Scientist: How does a small protein grip a site that mixes acidic side chains, hydrophobic patches and exposed backbone? The target is a clan AA aspartic protease from Pseudomonadota, possibly just one domain.

Target: MGFVHALIKLSNDLRPDLDPVEVDALVDTGAINLCITEAVRDQLGLKTRRRRVVEMADGRTEEVDVVAPVTVRFENRETTTTAFVLGNEVLLGAIARQDMDVLVDPRNERLILPPDRPNFAFAKIKRYA

Starting minibinder: MEEEIIEVESHEEVRRVYREVKAEAKRRGLTEQTNRIKGNDIIASFSRPGSKEVVRRVTFRFKN

Predicted starting complex, target first:
């Protein structure tokens, strides 16, 4: 089975003195939130805003730091979000992918821009029924 | 291609040494690519202007 990775840039707009970093993020993990490593947190000068208990894929729980703001950039797309400090790989979660209007192409094992709107992101506003 | 691995103990040390690495690269007329983080390695790559071919790479590796 192949894994989908995407090259993304991460930055902290509150620390413009710190350079952005580039990571090869794992995409198709089922993660909802952006997850970053301690190395990324430290390089971007991110401070913990709160701690949160999260449930891992295997059902275990962990208490993790939540940091913000993290700006994520993929090609011409960008979003600013919170991240969990968790694990040894960066996980590009569903929230960031939706905000950036990007698609997982599992056939070619890559993240892509929607072919019908490659130059800008669309957002759909869901109303409760 | 010039490669160097520098073992470091803290992110303060990375920032200090990285400033020196950038200054040296600038004196050589090299341009910097965006730093990449892989695991706990921080990778600085430098190329000639107008080229993506890396001619110098410095990896900061945390001691364990």
């Amino acid at each position: 089975m192949g894994f989908v990775h995407a090259l993304i840039k991460l930055s902290n707009d509150l620390r413009p003195d710190l350079d952005p970093v580039e990571v090869d993020a794992l995409v198709d993990t089922g993660a909802i939130n952006l997850c970053i490593t301690e190395a990324v947190r430290d390089q971007l000068g991110l401070k913990t805003r709160r701690r949160r208990v999260v449930e891992m894929a295997d059902g275990r729980t962990e208490e993790v730091d939540v940091v913000a703001p993290v700006t994520v950039r993929f090609e011409n797309r960008e979003t600013t979000t919170t991240a969990f400090v968790l694990g040894n790989e960066v996980l590009l979660g569903a929230i960031a992918r939706q905000d950036m209007d990007v698609l997982v192409d599992p056939r070619n094992e890559r993240l892509i821009l929607p072919p019908d709107r490659p130059n800008f992101a669309f957002a759909k506003i869901k109303r409760y029924a | 291609m010039e490669e160097e691995i520098i073992e470091v103990e803290s992110h303060e040390e990375v920032r200090r040494v990285y400033r020196e690495v950038k200054a040296e690269a600038k004196r050589r007329g090299l341009t910097e690519q965006t730093n990449r983080i892989k695991g706990n390695d921080i990778i600085a790559s430098f190329s000639r202007p107008g080229s993506k071919e890396v001619v110098r790479r410095v990896t900061f590796r945390f001691k364990n």

Colleague: It has to satisfy polar groups while covering nonpolar ones. Every structure here, and every gain, loss or tie, is computed rather than measured. Initially, the binder's second strand pairs with the backbone of target Glu22, while its first helix meets target Asp19, Ala39, Asp42 and Gln43. Each step mutates the binder and is compared with the parent sequence, the best so far.

Scientist: Is the interaction likely to be reinforced by tyrosine 18 to tryptophan?

Colleague: No, likely left as is, so tyrosine stays. The tyrosine hydroxyl hydrogen-bonds to target Asp19, and tryptophan, another aromatic donor, keeps that bond.

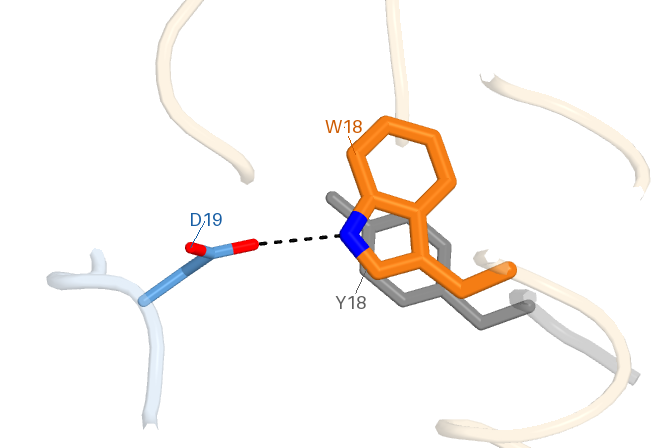
Tyrosine 18 to tryptophan beside target Asp19, with the old side chain gray, the new one orange and the target blue. Each close-up shows one of several predicted models, with close polar atoms joined by dashes; the discussion ignores those that don't recur across predictions.

Scientist: Should alanine 25 to serine go into the affinity-maturation round?

Colleague: Yes; it seems to boost predicted binding greatly, and joins the parent sequence. Neither residue at this helix position makes steady target contact. Binder Tyr18 and Lys22 lose their bonds to target Asp19, while binder Glu32 no longer sits near that like charge. Relieved repulsion may help, but the contacts don't fully explain the gain.

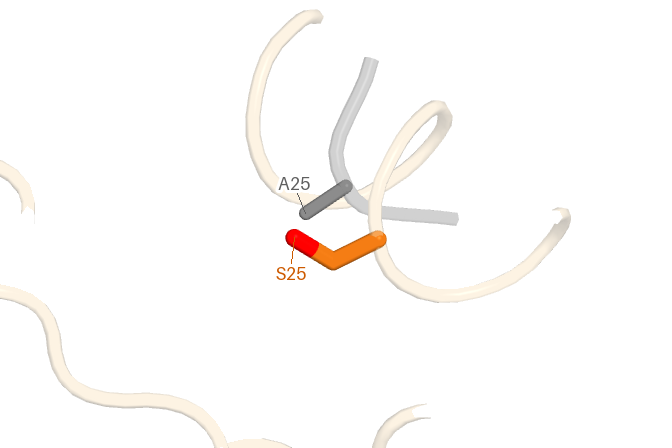
Alanine 25 to serine, with no target residue close enough to draw.

Scientist: Tell me whether arginine 15 to glutamine affects binding.

Colleague: It seems to: predicted binding weakens sharply. From the helix, arginine rests against target Leu18 and hydrogen-bonds to the backbone of target Asp42 and Gln43. The variant has no reliable placement, perhaps because the shorter glutamine cannot reach those carbonyls.

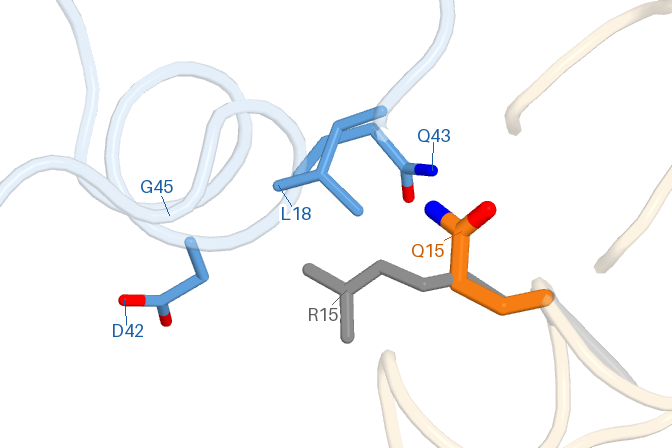
Arginine 15 to glutamine, overlaid on the parent pose, with target Leu18, Asp42, Gln43 and Gly45.

Scientist: Is lysine 22 to glutamine likely to reinforce the interaction?

Colleague: No, likely badly undermined. This helix lysine now only grazes target Asp19, yet with glutamine the binding mode becomes uncertain. Its positive charge may matter even without a steady salt bridge.

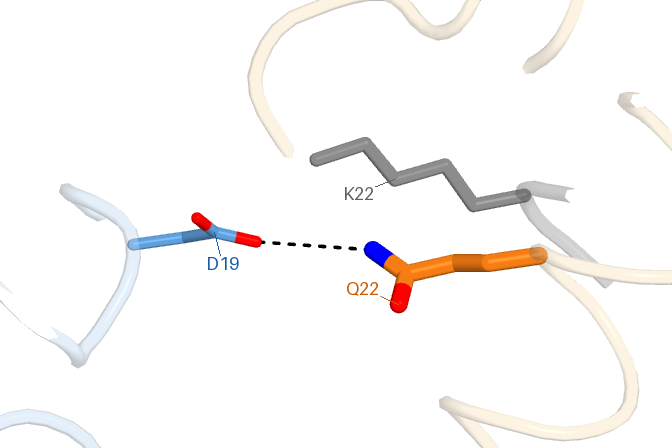
Lysine 22 to glutamine near target Asp19.

Scientist: Should valine 14 to glutamine go into the maturation round?

Colleague: No; it seems to undermine modelled binding severely, leaving no dependable pose. Valine, on the helix, hardly meets target Gln43, so its role may be to support the binder's own fold.

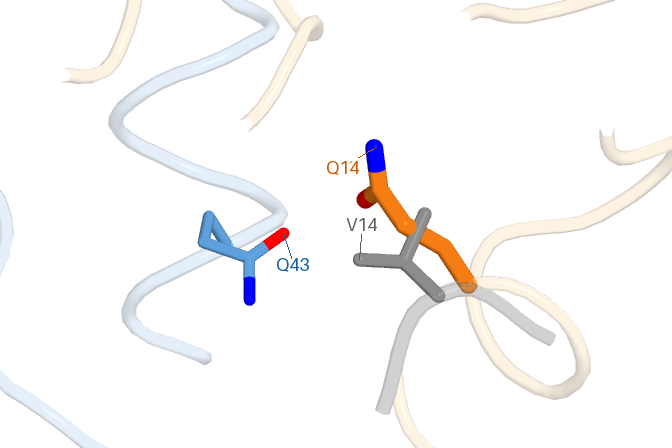
Valine 14 to glutamine, overlaid on the parent pose, near target Gln43.

Scientist: Tell me whether valine 14 to glutamate affects binding.

Colleague: It seems to: predicted binding drops steeply. Valine's light touch on target Gln43 gives way to an unresolved interface. A charge would be costly if this position needs to stay nonpolar.

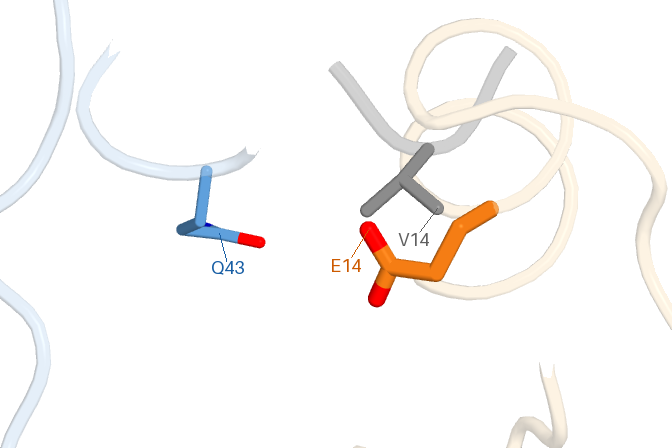
Valine 14 to glutamate near target Gln43.

Scientist: Is the interaction likely to be reinforced by lysine 22 to tyrosine?

Colleague: No, likely much weakened, with no convincing docked arrangement. Like glutamine, tyrosine can donate a hydrogen bond but removes the positive charge near target Asp19, which may be their shared drawback.

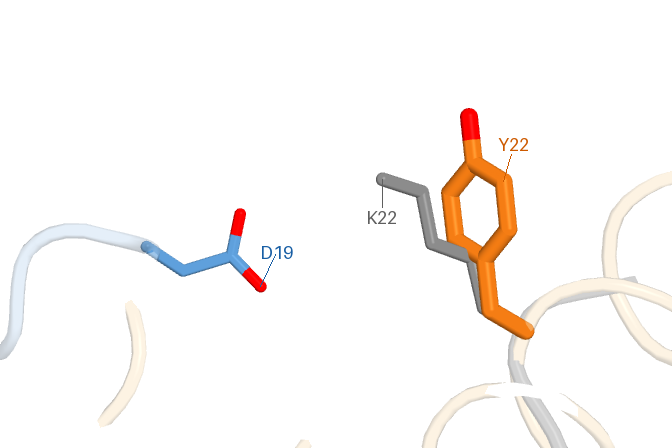
Lysine 22 to tyrosine, overlaid on the parent pose, near target Asp19.

Scientist: Does threonine 34 to serine belong in the maturation round?

Colleague: No; it seems to cut predicted binding heavily. On the second strand, threonine lies against target Lys9, Pro20, Val21 and Glu22. Serine leaves the pose in doubt, possibly because it lacks the branching that favors strands and aids packing.

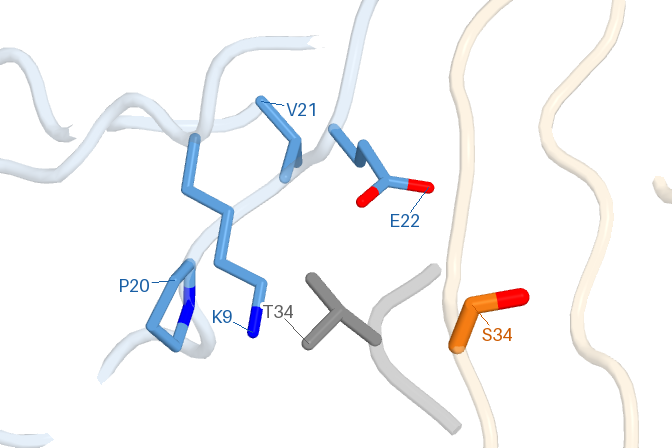
Threonine 34 to serine, overlaid on the parent pose, with target Lys9, Pro20, Val21 and Glu22.

Scientist: Tell me whether threonine 34 to lysine affects binding.

Colleague: It seems to: computed binding weakens greatly, and no trustworthy interface replaces threonine's contacts. Lysine is also unbranched, and would bring positive charge toward target Lys9.

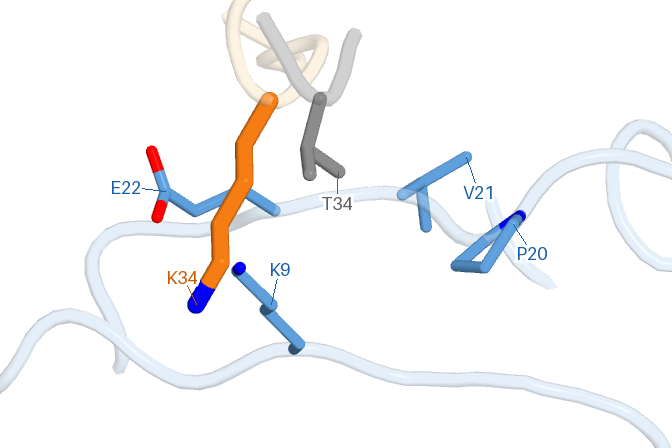
Threonine 34 to lysine, overlaid on the parent pose, with target Lys9, Pro20, Val21 and Glu22.

Scientist: Is asparagine 35 to glutamine likely to reinforce the interaction?

Colleague: No, likely strongly undermined. Glutamine keeps this strand position's backbone bond to target Glu22, adds packing against target Val21 and Gln43, and hydrogen-bonds to the latter. However, binder Thr34 slips off target Pro20 and Glu22, and binder Arg36 leaves target Leu7. Extra local contacts need not improve the whole interface.

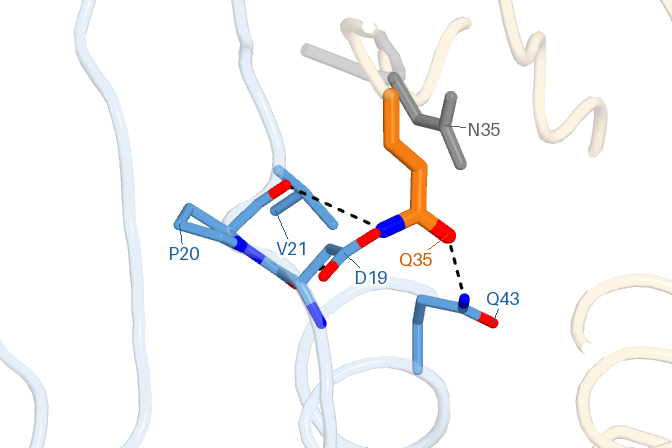
Asparagine 35 to glutamine with target Asp19, Pro20, Val21 and Gln43.

Scientist: Should isoleucine 42 to glutamate go into the maturation round?

Colleague: No; it seems to damage predicted binding badly. Isoleucine, on the third strand, leans on target Gln43, whereas the variant cannot be placed with confidence. An acid may be unwelcome so near the target's hydrophobic patch and Asp42.

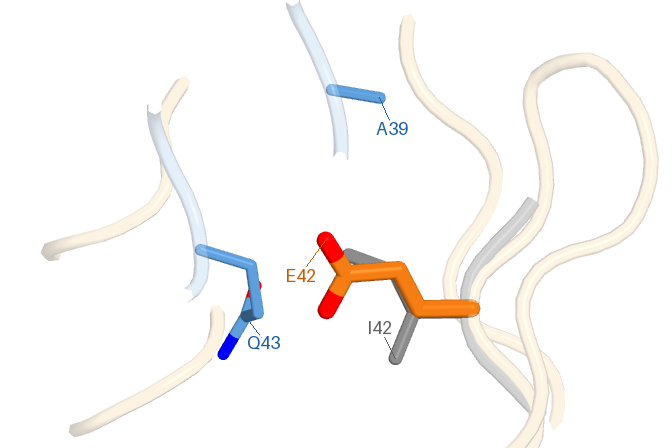
Isoleucine 42 to glutamate, overlaid on the parent pose, with target Ala39 and Gln43.

Scientist: Tell me whether isoleucine 42 to valine affects binding.

Colleague: It seems to: predicted binding improves, and valine enters the parent sequence. It stays branched and nonpolar but only brushes target Gln43. Less bulk may let neighbors settle, though the contacts don't establish that.

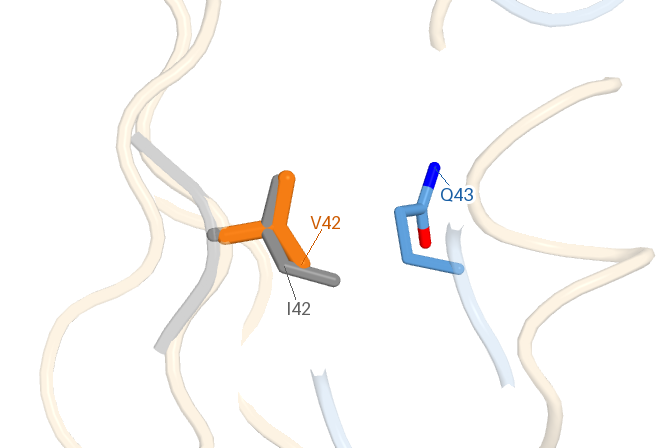
Isoleucine 42 to valine near target Gln43.

Scientist: Is the interaction likely to be reinforced by arginine 36 to isoleucine?

Colleague: No, likely severely undermined, with no credible pose. From the second strand, arginine lies against target Leu7 and forms a salt bridge with target Glu22. Isoleucine could supply nonpolar surface, but not the charge.

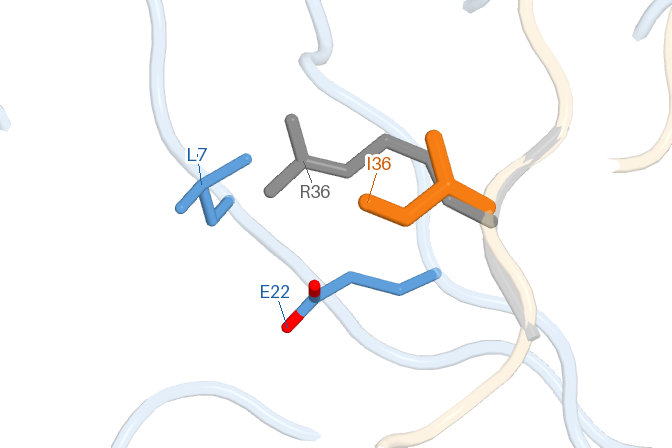
Arginine 36 to isoleucine with target Leu7 and Glu22.

Scientist: Should isoleucine 37 to threonine go into the maturation round?

Colleague: No; it seems to reduce modelled binding drastically. Isoleucine pairs its backbone with target Glu22 and nestles among target Val21, Ala39, Val40 and Gln43. The variant finds no firm seat, plausibly because threonine is too small and polar for that patch.

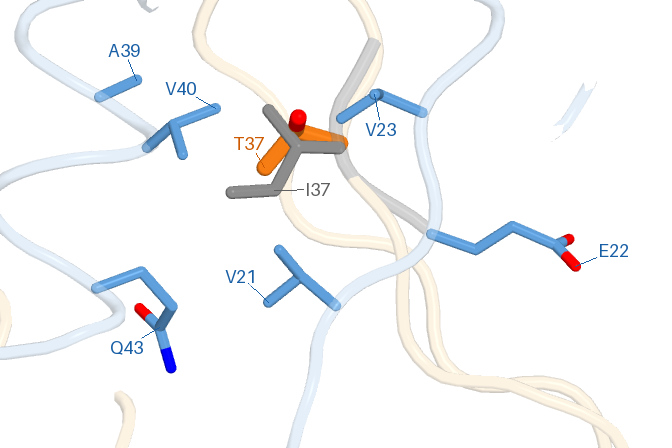
Isoleucine 37 to threonine, overlaid on the parent pose, with target Val21, Glu22, Val23, Ala39, Val40 and Gln43.

Scientist: Tell me whether valine 14 to threonine affects binding.

Colleague: It seems to: predicted binding weakens sharply despite the similar shape. Valine's faint contact with target Gln43 disappears. Binder His11 also loses Gln43, binder Arg15 leaves target Leu18, and binder Glu32 again approaches target Asp19. New hydrogen bonds from binder Gly39 and Asn40 apparently don't compensate, and polarity again looks like the problem.

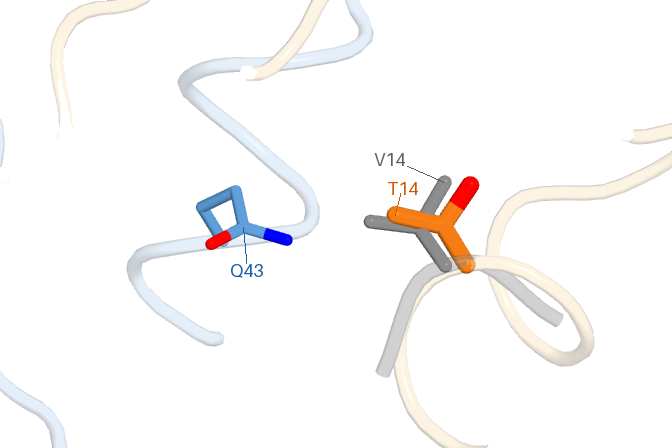
Valine 14 to threonine near target Gln43, with the parent binder overlaid on the new pose.

Scientist: Is asparagine 35 to leucine likely to reinforce the interaction?

Colleague: Yes, likely reinforced, so the parent sequence takes leucine. It keeps the backbone bond to target Glu22 and adds packing against target Val21. Binder Lys22 regains its salt bridge with target Asp19, and binder Tyr18 settles against that residue, although binder Thr34 loses packing. Glutamine also reached Val21, so leucine's nonpolar character may be the difference.

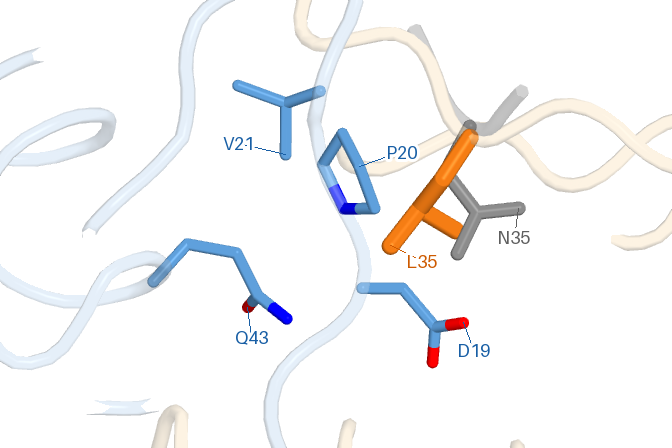
Asparagine 35 to leucine with target Asp19, Pro20, Val21 and Gln43.

Scientist: Should arginine 15 to tyrosine go into the maturation round?

Colleague: No; it seems to undermine predicted binding. Tyrosine retains the contact with target Leu18 and the bonds to the backbone of target Asp42 and Gln43. But binder His11 loses target Ala39, and binder Arg36 loses target Leu7. Since glutamine also fell short, arginine's charge and flexible reach may both suit this helix end.

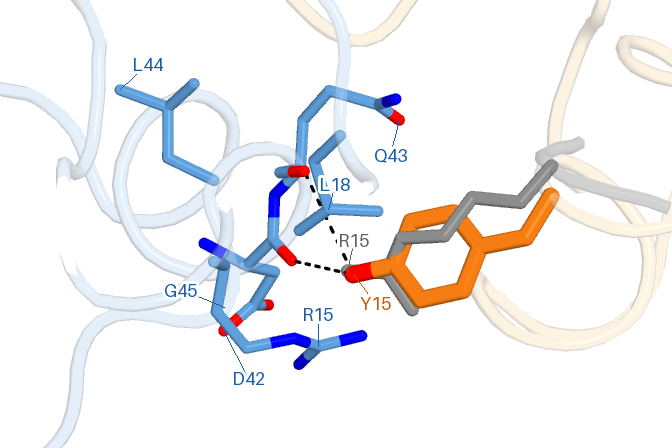
Arginine 15 to tyrosine with target Arg15, Leu18, Asp42, Gln43, Leu44 and Gly45.

Scientist: Tell me whether valine 14 to glutamine affects binding in the current parent sequence.

Colleague: It seems to: predicted binding weakens, though less steeply than before. Both residues merely skim target Gln43. Binder Tyr18 and Gln33 gain hydrogen bonds to target Asp19, but binder His11 loses target Ala39 and Gln43, and binder Arg15 nears the target's own Arg15, a like charge. The helix probably shifts.

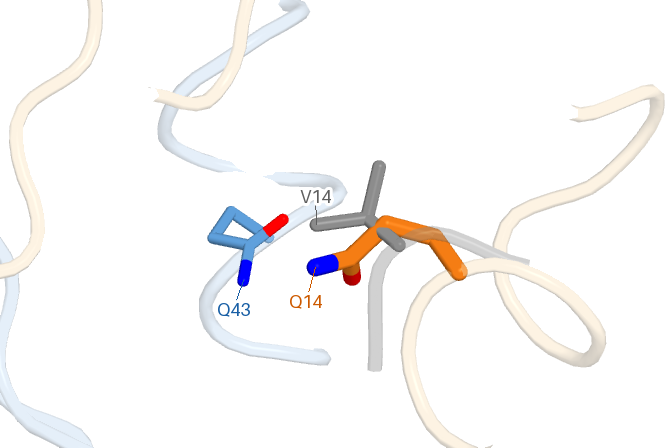
Valine 14 to glutamine near target Gln43.

Scientist: Is the interaction likely to be reinforced by lysine 22 to proline?

Colleague: No, likely greatly undermined. Lysine's salt bridge with target Asp19 goes, and proline makes no lasting contact. Binder Arg36 also loses target Leu7. Besides removing the charge, proline may distort the helix.

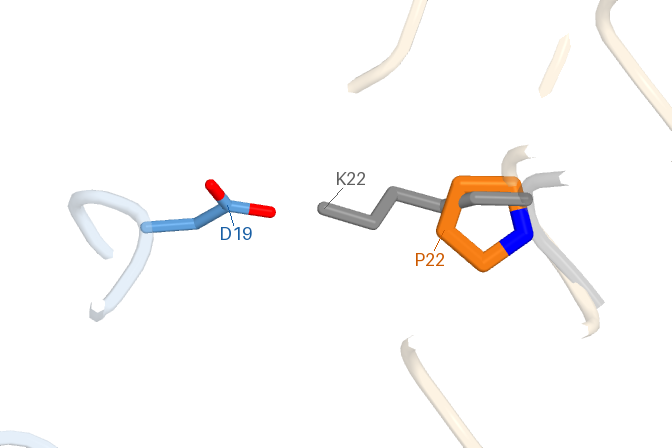
Lysine 22 to proline near target Asp19.

Scientist: Which design comes out best overall?

Colleague: The one combining alanine 25 to serine, isoleucine 42 to valine and asparagine 35 to leucine. It is predicted to bind far better than the start, with a confidently modelled interface.

Final minibinder: MEEEIIEVESHEEVRRVYREVKAESKRRGLTEQTLRIKGNDVIASFSRPGSKEVVRRVTFRFKN

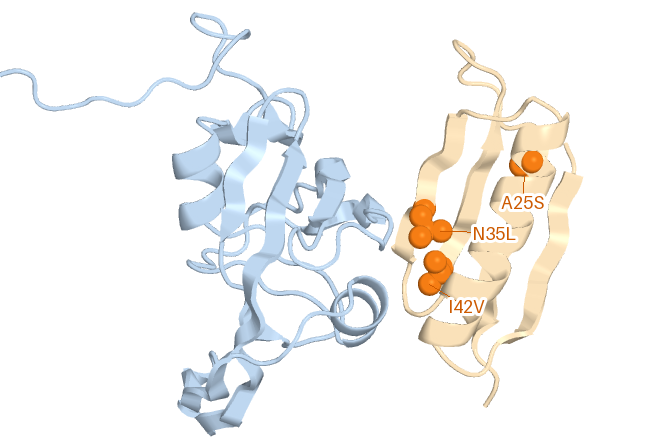
The whole final complex, with the target pale blue, the binder pale orange and the mutated side chains as orange spheres.

Scientist: So what does this target want from a binder?

Colleague: The predictions favor a strand paired with the backbone of target Glu22. It carries nonpolar Leu35 against target Val21, Ile37 in the patch around target Val21, Ala39 and Val40, and positive Arg36 across target Leu7 and Glu22. On the binder's helix, they favor His11 against target Gln43, long, positive Arg15 at the backbone of target Asp42 and Gln43, and an aromatic residue at 18 plus positive Lys22 facing target Asp19.

Binder positions with little final contact matter too: the predictions prefer valine at 14 and 42, serine at 25 and threonine at 34. They argue against polar replacements at 14 and 37, glutamine at 35, an acid at 42, and removing the positive charge at 15, 22 or 36.